The target is a transglutaminase-like domain-containing protein from an unclassified Streptococcus.

Target sequence: MSVHAPESLFKDKRGVCQAYAVMFRDLAVEAGLNAWYVTGSTNQSRDANHAWNIVEINGVKYYVDTTWNDVTGNYRNSYFLVGRNTLSRDHSIDQAYADLYNDIPAYDYDRR

Starting minibinder sequence: MKKEIEELLKEFDIGHLEGFKELIIDFIEIFSKLIKYIPKELIRAIPEAIVKVLKKYGDFSDEDAERLFKKLYNFFKKR

Predicted structure:
């Protein structure tokens, strides 16, 4: 299985979040993790097709948003293995993914 | 960590595409934080995939690709 890194990531910024989410999912799956590509909206775009990930760690699903982790300021690392309470403050996941997100815990993964 | 990753990549010509080097560094860092959840026999898949991406856009010789793979593999194995 090969990892997809679409050329648009390097030449056209419109697909950045999709490209990050696809690449994260592909790398995580290659490394033996269960990971999914998910979509929804954010507080920065009402109708936008924003993309991020769900990943399973020790049997528990968490969110990762690699695009928002790569922004300046207080978003760095704040979207890595986060739970429902953290993500829902500024993201709304599409209901089509309900079977995936219903098990996501309220609290972030404890990384201490 | 980013400084360590940048030093590892310094001897390879990967910076000619805008944003490409930063993407690769970000993903090396992300997966180094996940390493303890990845089965030991599958850790090599991460540097393999990264080298494949770099070969596609970096025009690496097979020798440079193998050398980069070994450096990345050792980096992840230490985590």
């Amino acid at each position: 299985m090969s990892v997809h890194a679409p050329e648009s990531l390097f030449k056209d910024k419109r697909g950045v979040c999709q490209a990050y989410a696809v690449m994260f999912r592909d790398l995580a799956v290659e490394a033996g993790l269960n990971a999914w590509y998910v979509t929804g909206s954010t507080n920065q775009s009402r109708d936008a097709n924003h993309a991020w990930n769900i990943v399973e760690i020790n049997g528990v699903k968490y969110y990762v948003d690699t695009t928002w982790n790569d922004v300046t300021g207080n978003y760095r690392n704040s979207y890595f293995l986060v739970g429902r309470n953290t993500l829902s403050r500024d993201h709304s996941i599409d209901q089509a993914y309900a079977d995936l997100y219903n098990d996501i815990p309220a609290y972030d993964y404890d990384r201490r | 960590m980013k400084k360590e990753i940048e030093e590892l990549l310094k001897e390879f010509d990967i910076g000619h595409l805008e944003g490409f080097k930063e993407l690769i560094i970000d993903f090396i860092e992300i997966f180094s934080k996940l390493i303890k959840y990845i089965p030991k026999e599958l850790i090599r898949a991460i540097p393999e995939a990264i080298v494949k991406v770099l070969k596609k856009y970096g025009d690496f010789s097979d020798e440079d690709a193998e050398r980069l793979f070994k450096k990345l593999y050792n980096f992840f194995k230490k985590r």

All structures and binding outcomes described here come from computational prediction rather than measurement.

## Design 1: L23I, D26Q, F31Q, Y57F

With L23I, D26Q, F31Q and Y57F on the binder, predicted binding falls far below that of the starting design, which remains the current lead. The variant has no reliable docking position. In the lead, binder Leu23 packs against target Leu9, Phe10, Tyr20 and Met23, and binder Phe31 against target Phe24, Leu27 and Ala28. Glutamine may be too polar for the latter patch, while Y57F removes the hydroxyl available to bond with the backbone of target Ala5. The effects cannot be separated.

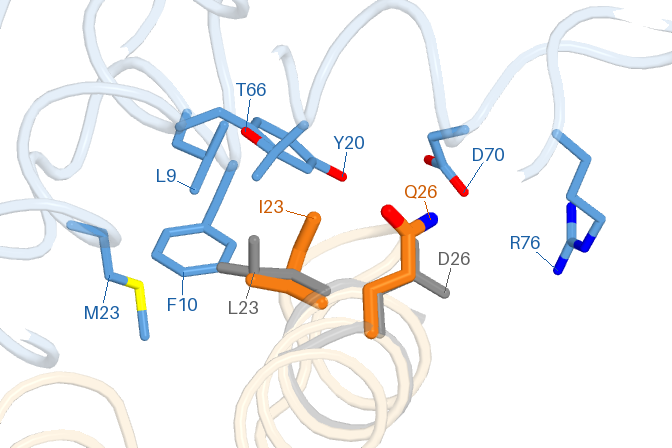
L23I and D26Q laid onto the earlier pose near target Phe10, Tyr20, Met23 and Asp70, with old side chains gray, new ones orange and target residues blue. The close-ups each come from a single predicted structure, whose polar contacts are dashed; only those that persist from model to model count as bonds in the text.

## Design 2: F27Y, I38H, K52Y, Y57L

The F27Y, I38H, K52Y, Y57L variant's engagement with the target likely fades sharply. Again, no dependable pose emerges. In the current lead, binder Phe27 lies against target Tyr20, Met23, Phe24 and Leu27, and binder Ile38 against target Ala31 and Leu33. Both mutations bring polar atoms to largely nonpolar surfaces, which may cost more in lost hydration than it returns.

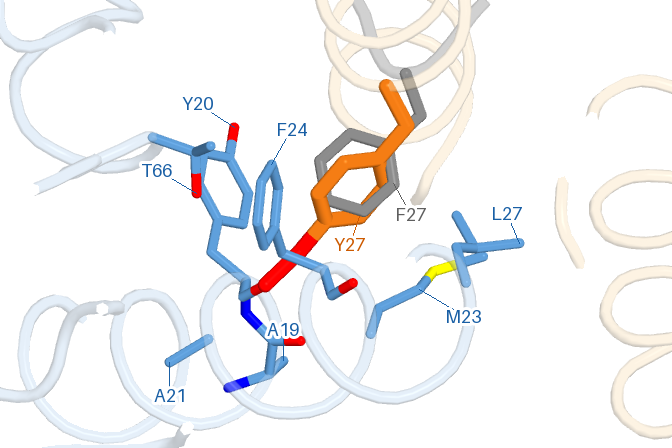
F27Y beside target Tyr20, Met23, Phe24 and Leu27.

## Design 3: L23M, F27L

It would seem that L23M and F27L leave predicted affinity much higher. Both mutations, in the binder's second helix, are carried forward in the new lead.

Binder Met23 keeps target Phe10, Tyr20 and Met23, trading Leu9 for Ala19. Binder Leu27 keeps target Met23, Phe24 and Leu27 but releases Tyr20, which binder Asp26 now packs against. The pose shifts, giving binder Lys2 a salt bridge to target Asp70, while binder Tyr37 loses its hydrogen bond to target Tyr109. A flexible methionine and a smaller leucine may together let the helix settle more comfortably.

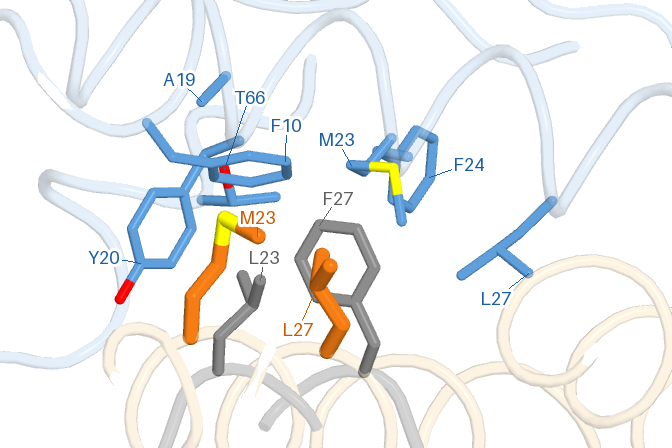
F27L and L23M among target Phe10, Ala19, Tyr20, Met23, Phe24 and Leu27.

## Design 4: K33L, L34F

The binder bearing K33L and L34F is predicted to underperform the current lead. Binder Leu33 touches target Phe80, as the lysine did. Binder Phe34 retains target Ile57, Phe80 and Leu81 and adds Phe24 and Val55. Elsewhere, binder Lys56 gains a salt bridge to target Asp26, while binder Lys2 loses its own to target Asp70. The larger ring may nudge the helix out of place, so extra hydrophobic contact is no guarantee of improvement.

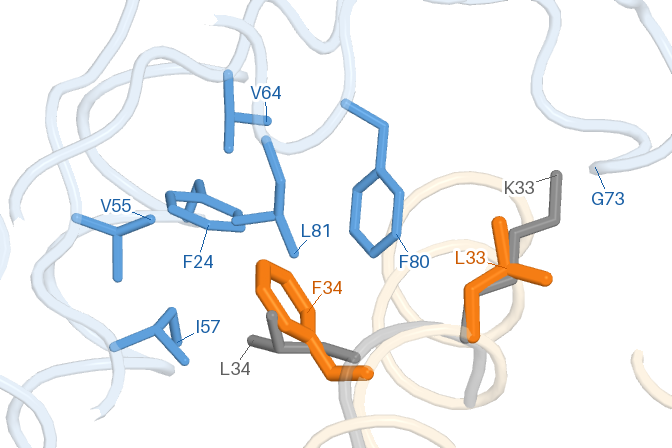
L34F and K33L near target Phe24, Val55, Ile57, Phe80 and Leu81.

## Design 5: I30L, I46V

In silico, I30L and I46V should lower affinity for the target. Binder Leu30 meets the same target residues as the isoleucine, Phe24, Thr66 and Phe80, and binder position 46 only grazes target Ala31 either way. Binder Lys2 loses its salt bridge, but like-charge encounters with target Asp70 also disappear. These contacts do not clearly explain the decline.

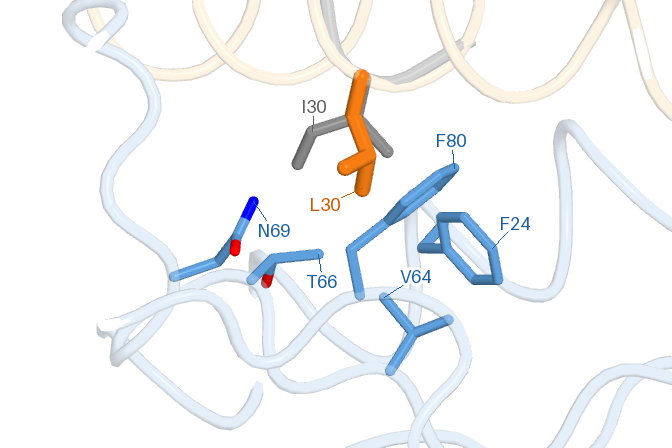
I30L beside target Phe24, Thr66 and Phe80.

## Design 6: H16M, E22K, L42Y, Y57R

With H16M, E22K, L42Y and Y57R introduced, the binder's predicted affinity rises. This design becomes the current lead, and all four mutations are retained.

Binder Glu22 only brushed target Tyr20, whereas Lys22 forms a salt bridge with target Asp70. In the binder's third helix, Leu42 packed against target Leu33 alone. Tyr42 covers target Ala31, Gly32 and Leu33 and hydrogen-bonds to the Gly32 backbone, a plausible fit for a loop offering both nonpolar surface and backbone partners. Binder Tyr37 also gains a backbone hydrogen bond to target Asn58. Binder Met16 makes no lasting contact and Arg57 only skims target Pro6, so Lys22 and Tyr42 are the likelier contributors, although neither is tested alone.

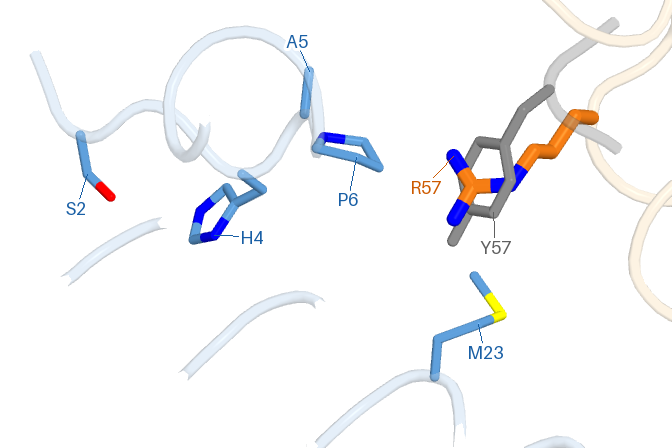
Y57R near target His4, Ala5 and Pro6.

## Design 7: M23Y, K33Y, Y37L, V53R

M23Y, K33Y, Y37L and V53R on the binder send predicted binding far down against the current lead. Binder Tyr23 loses target Met23. Binder Leu37 keeps only target Tyr109, whereas the tyrosine also reached Phe80, Leu81 and Arg111. Binder Arg53 exchanges packing on target Leu27 for a salt bridge to target Asp26, and binder Tyr33 removes a positive charge beside target Arg76. The improved charge pairing apparently cannot repay the lost packing.

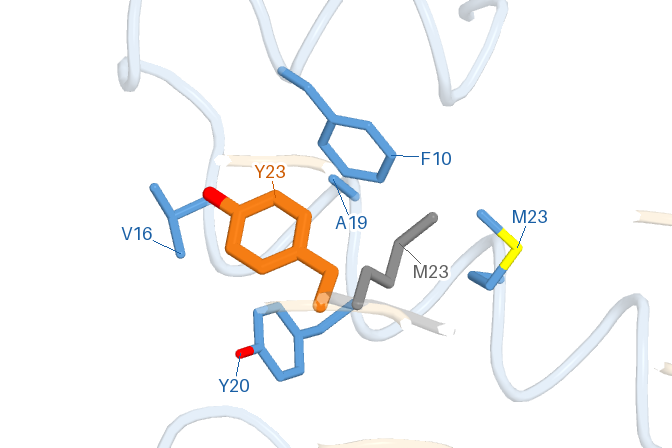
M23Y among target Phe10, Ala19, Tyr20 and Met23.

## Design 8: K10D, E29A, V53A, K56E

The K10D, E29A, V53A, K56E variant's engagement with the target likely weakens. Binder positions 10, 29 and 56 have little or no target contact before or after. The clearest change is at binder position 53, where valine packed against target Met23 and Leu27 but alanine hardly reaches Met23. That gap may explain the decline, though the altered charges could contribute.

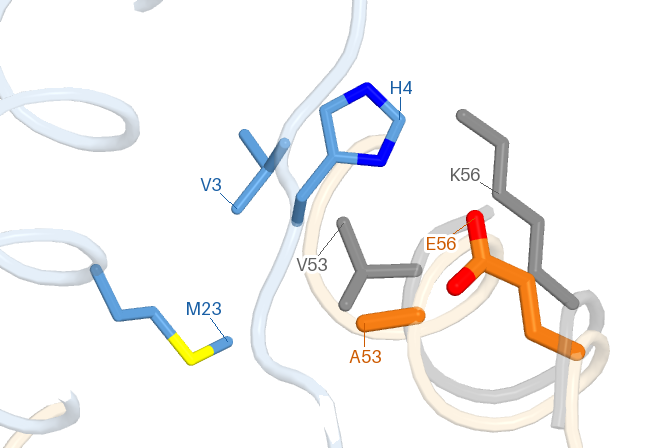
V53A and K56E near target Val3, His4 and Met23, with the old binder laid onto the new pose.

## Design 9: I24E, Y37N, A49E, I50L

It would seem that I24E, Y37N, A49E and I50L leave predicted affinity much lower. The binder's placement becomes uncertain. In the current lead, binder Ala49 sits against target Glu30 and Ala31, so a glutamate there probably brings crowding and repulsion. Y37N removes a broadly packed ring, I24E puts a charge at a hydrophobic position, and I50L reshapes a contact with target Leu27. Any of these could contribute.

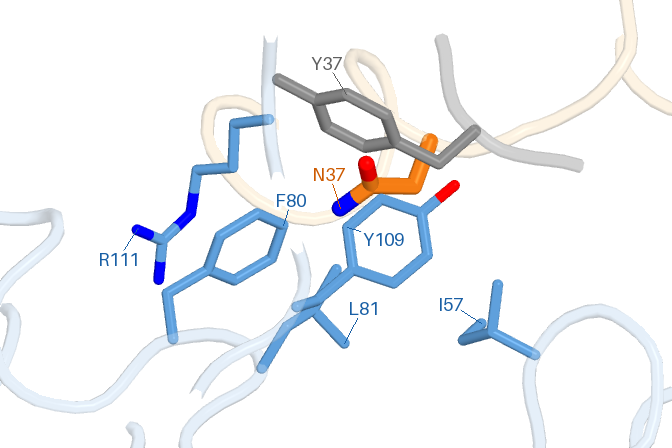
Y37N laid onto the earlier pose near target Phe80, Leu81, Tyr109 and Arg111.

## Design 10: F31A, L34E, A45V, R57A

The binder bearing F31A, L34E, A45V and R57A is predicted to fall far short of the current lead. It finds no convincing pose. F31A removes the ring covering target Phe24, Leu27 and Ala28, while L34E puts a carboxylate where leucine met target Ile57, Phe80 and Leu81. These probably matter more than the changes at binder positions 45 and 57, which have little target contact to lose.

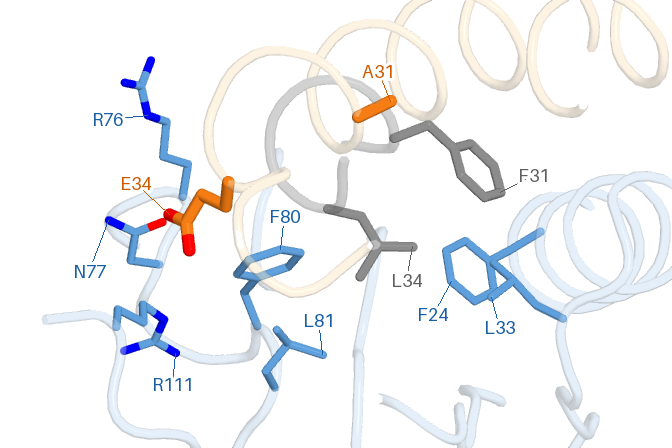
L34E and F31A laid onto the earlier pose near target Phe24, Leu33, Phe80 and Leu81.

## Design 11: Y37N, Y42K

In silico, Y37N and Y42K should reduce affinity for the target. Binder Asn37 packs against and hydrogen-bonds to target Tyr109 but gives up target Asn58, Phe80, Leu81 and Arg111. Binder Lys42 makes no stable contact with the loop that tyrosine covered. Both aromatic footprints are thus largely lost. The complex still forms, suggesting that Y37N alone does not account for the larger drop in design 9.

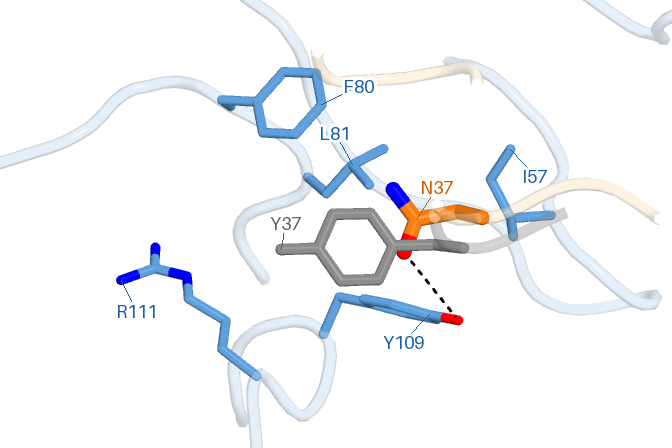
Y37N near target Phe80, Leu81, Tyr109 and Arg111.

## Design 12: M23W, I38Y

With M23W and I38Y introduced, predicted affinity falls steeply. Binder Trp23 keeps target Phe10 and Tyr20 and reaches Val16, but loses Ala19 and Met23. Binder Tyr38 retains target Leu33 and Ile57 and adds a hydrogen bond to the backbone of target Glu56. Meanwhile, binder Ile30 loses target Phe80, and binder Tyr37 its bond to target Asn58. The bulky rings may disturb the seating of the whole helix.

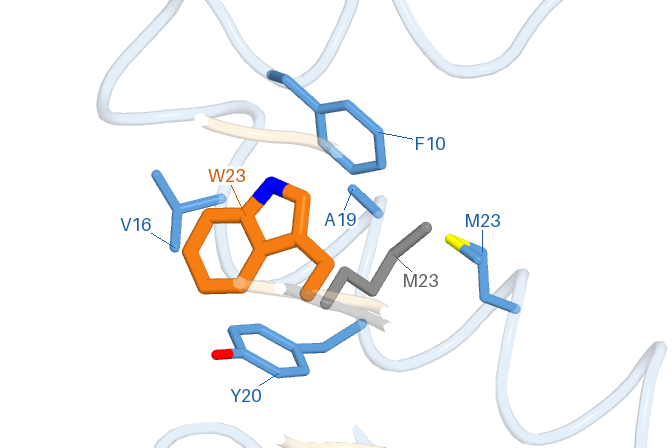
M23W among target Phe10, Val16, Ala19, Tyr20 and Met23.

## Design 13: K22E, M23L, L27F, Y42L

K22E, M23L, L27F and Y42L on the binder bring predicted binding far below the current lead's. All four restore starting residues. Binder Glu22 loses the salt bridge to target Asp70, binder Leu23 loses target Phe10 and Ala19, and binder Leu42 only brushes the target loop. Binder Phe27 regains target Tyr20 but gives up Thr66. The result supports the lead's four residues as a group, without ranking them.

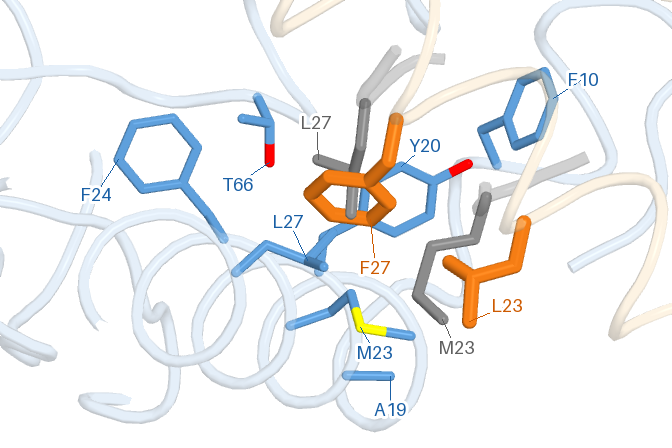
L27F and M23L among target Phe10, Ala19, Tyr20, Met23, Phe24 and Thr66.

## Design 14: F20V, K33D, Y42L, K56Y

The F20V, K33D, Y42L, K56Y variant's engagement with the target likely fades. Binder Val20 keeps target Phe10 but loses Pro6, and binder Leu42 forfeits close packing and the hydrogen bond at target Gly32. Binder Asp33 removes the like charge beside target Arg76 and bonds to target Asn77, while binder Tyr56 makes no lasting contact. As in design 7, relieving that repulsion seems insufficient to offset lost packing.

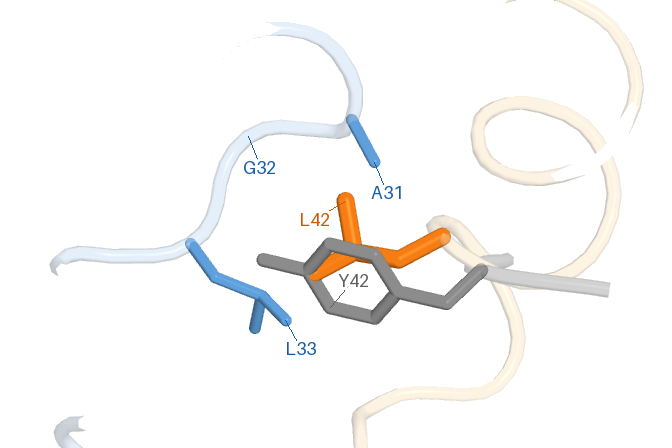
Y42L beside target Ala31, Gly32 and Leu33.

## Design 15: L17K, A45M

It would seem that L17K and A45M leave predicted affinity about where it was, and the current lead stands. Binder Lys17 drops the leucine's contact with target Glu7. Binder Met45 only grazes target Ala31 and Gly32, whereas alanine packed against Ala31. Both positions appear tolerant. Binder Lys2 also loses its salt bridge to target Asp70, which suggests that this pairing is dispensable, at least with binder Lys22 present.

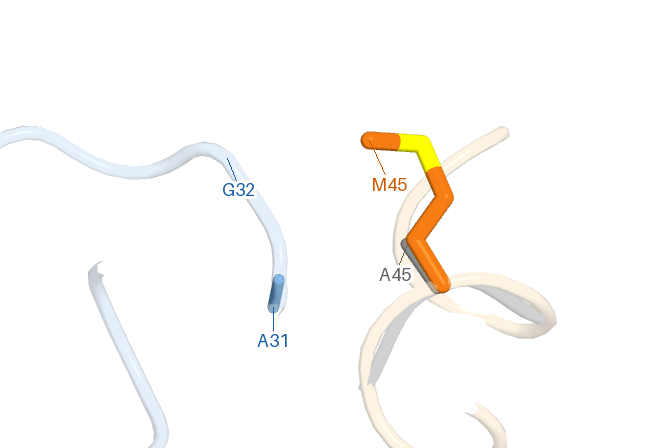
A45M beside target Ala31 and Gly32.

## Design 16: F31Y, Y37D

The binder bearing F31Y and Y37D is predicted to underperform the current lead. Binder Tyr31 preserves the phenylalanine's packing and adds hydrogen bonds to the backbone of target Phe24 and Ala28. Binder Asp37 forms a salt bridge with target Arg111 but loses target Asn58, Phe80 and Leu81. The new polar bonds may not compensate for burying a hydroxyl and removing a ring.

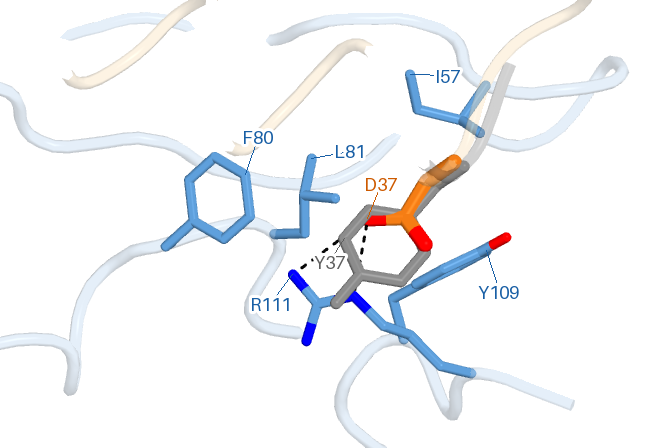
Y37D near target Phe80, Leu81, Tyr109 and Arg111.

## What the target wants from a binder

Design 6 is the best overall, with predicted binding far stronger than the starting design's. It carries H16M, E22K, L23M, F27L, L42Y and Y57R.

Final sequence: MKKEIEELLKEFDIGMLEGFKKMIIDLIEIFSKLIKYIPKEYIRAIPEAIVKVLKKRGDFSDEDAERLFKKLYNFFKKR

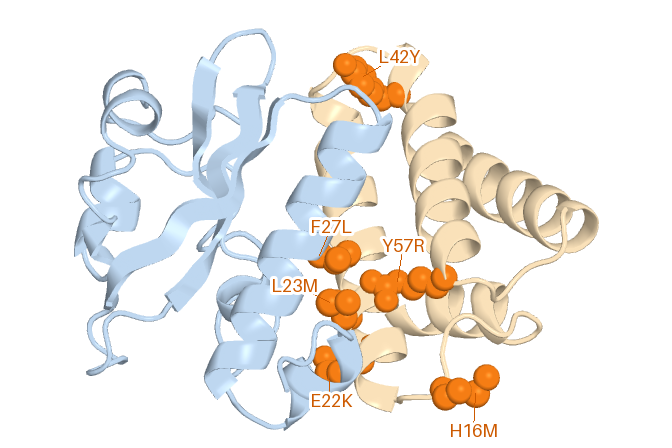
The final complex, with the target pale blue, the binder pale orange and side chains that differ from the start as orange spheres.

The predictions favor a closely fitted hydrophobic face on the binder's second helix. Binder Phe20 and the flexible Met23 cover the region around target Phe10. Binder Leu27, Ile30 and Phe31 surround target Phe24, and binder Leu34 and Ile38 meet target Ile57. From the third helix, binder Ile50 and Val53 add nonpolar packing on target Leu27, with a small Ala49 beside target Glu30.

At the edges, the predictions favor tyrosine at binder position 37, against target Phe80, Leu81, Tyr109 and Arg111, and at binder position 42, against the target's Gly32 loop. They also favor a positive residue at binder position 22 to pair with target Asp70.

They disfavor large rings at binder positions 23, 27, 34 and 38, polar or charged groups within the hydrophobic face, and exchanging broad packing for an isolated salt bridge or hydrogen bond. Because every design combines mutations, these position-by-position preferences remain inferences.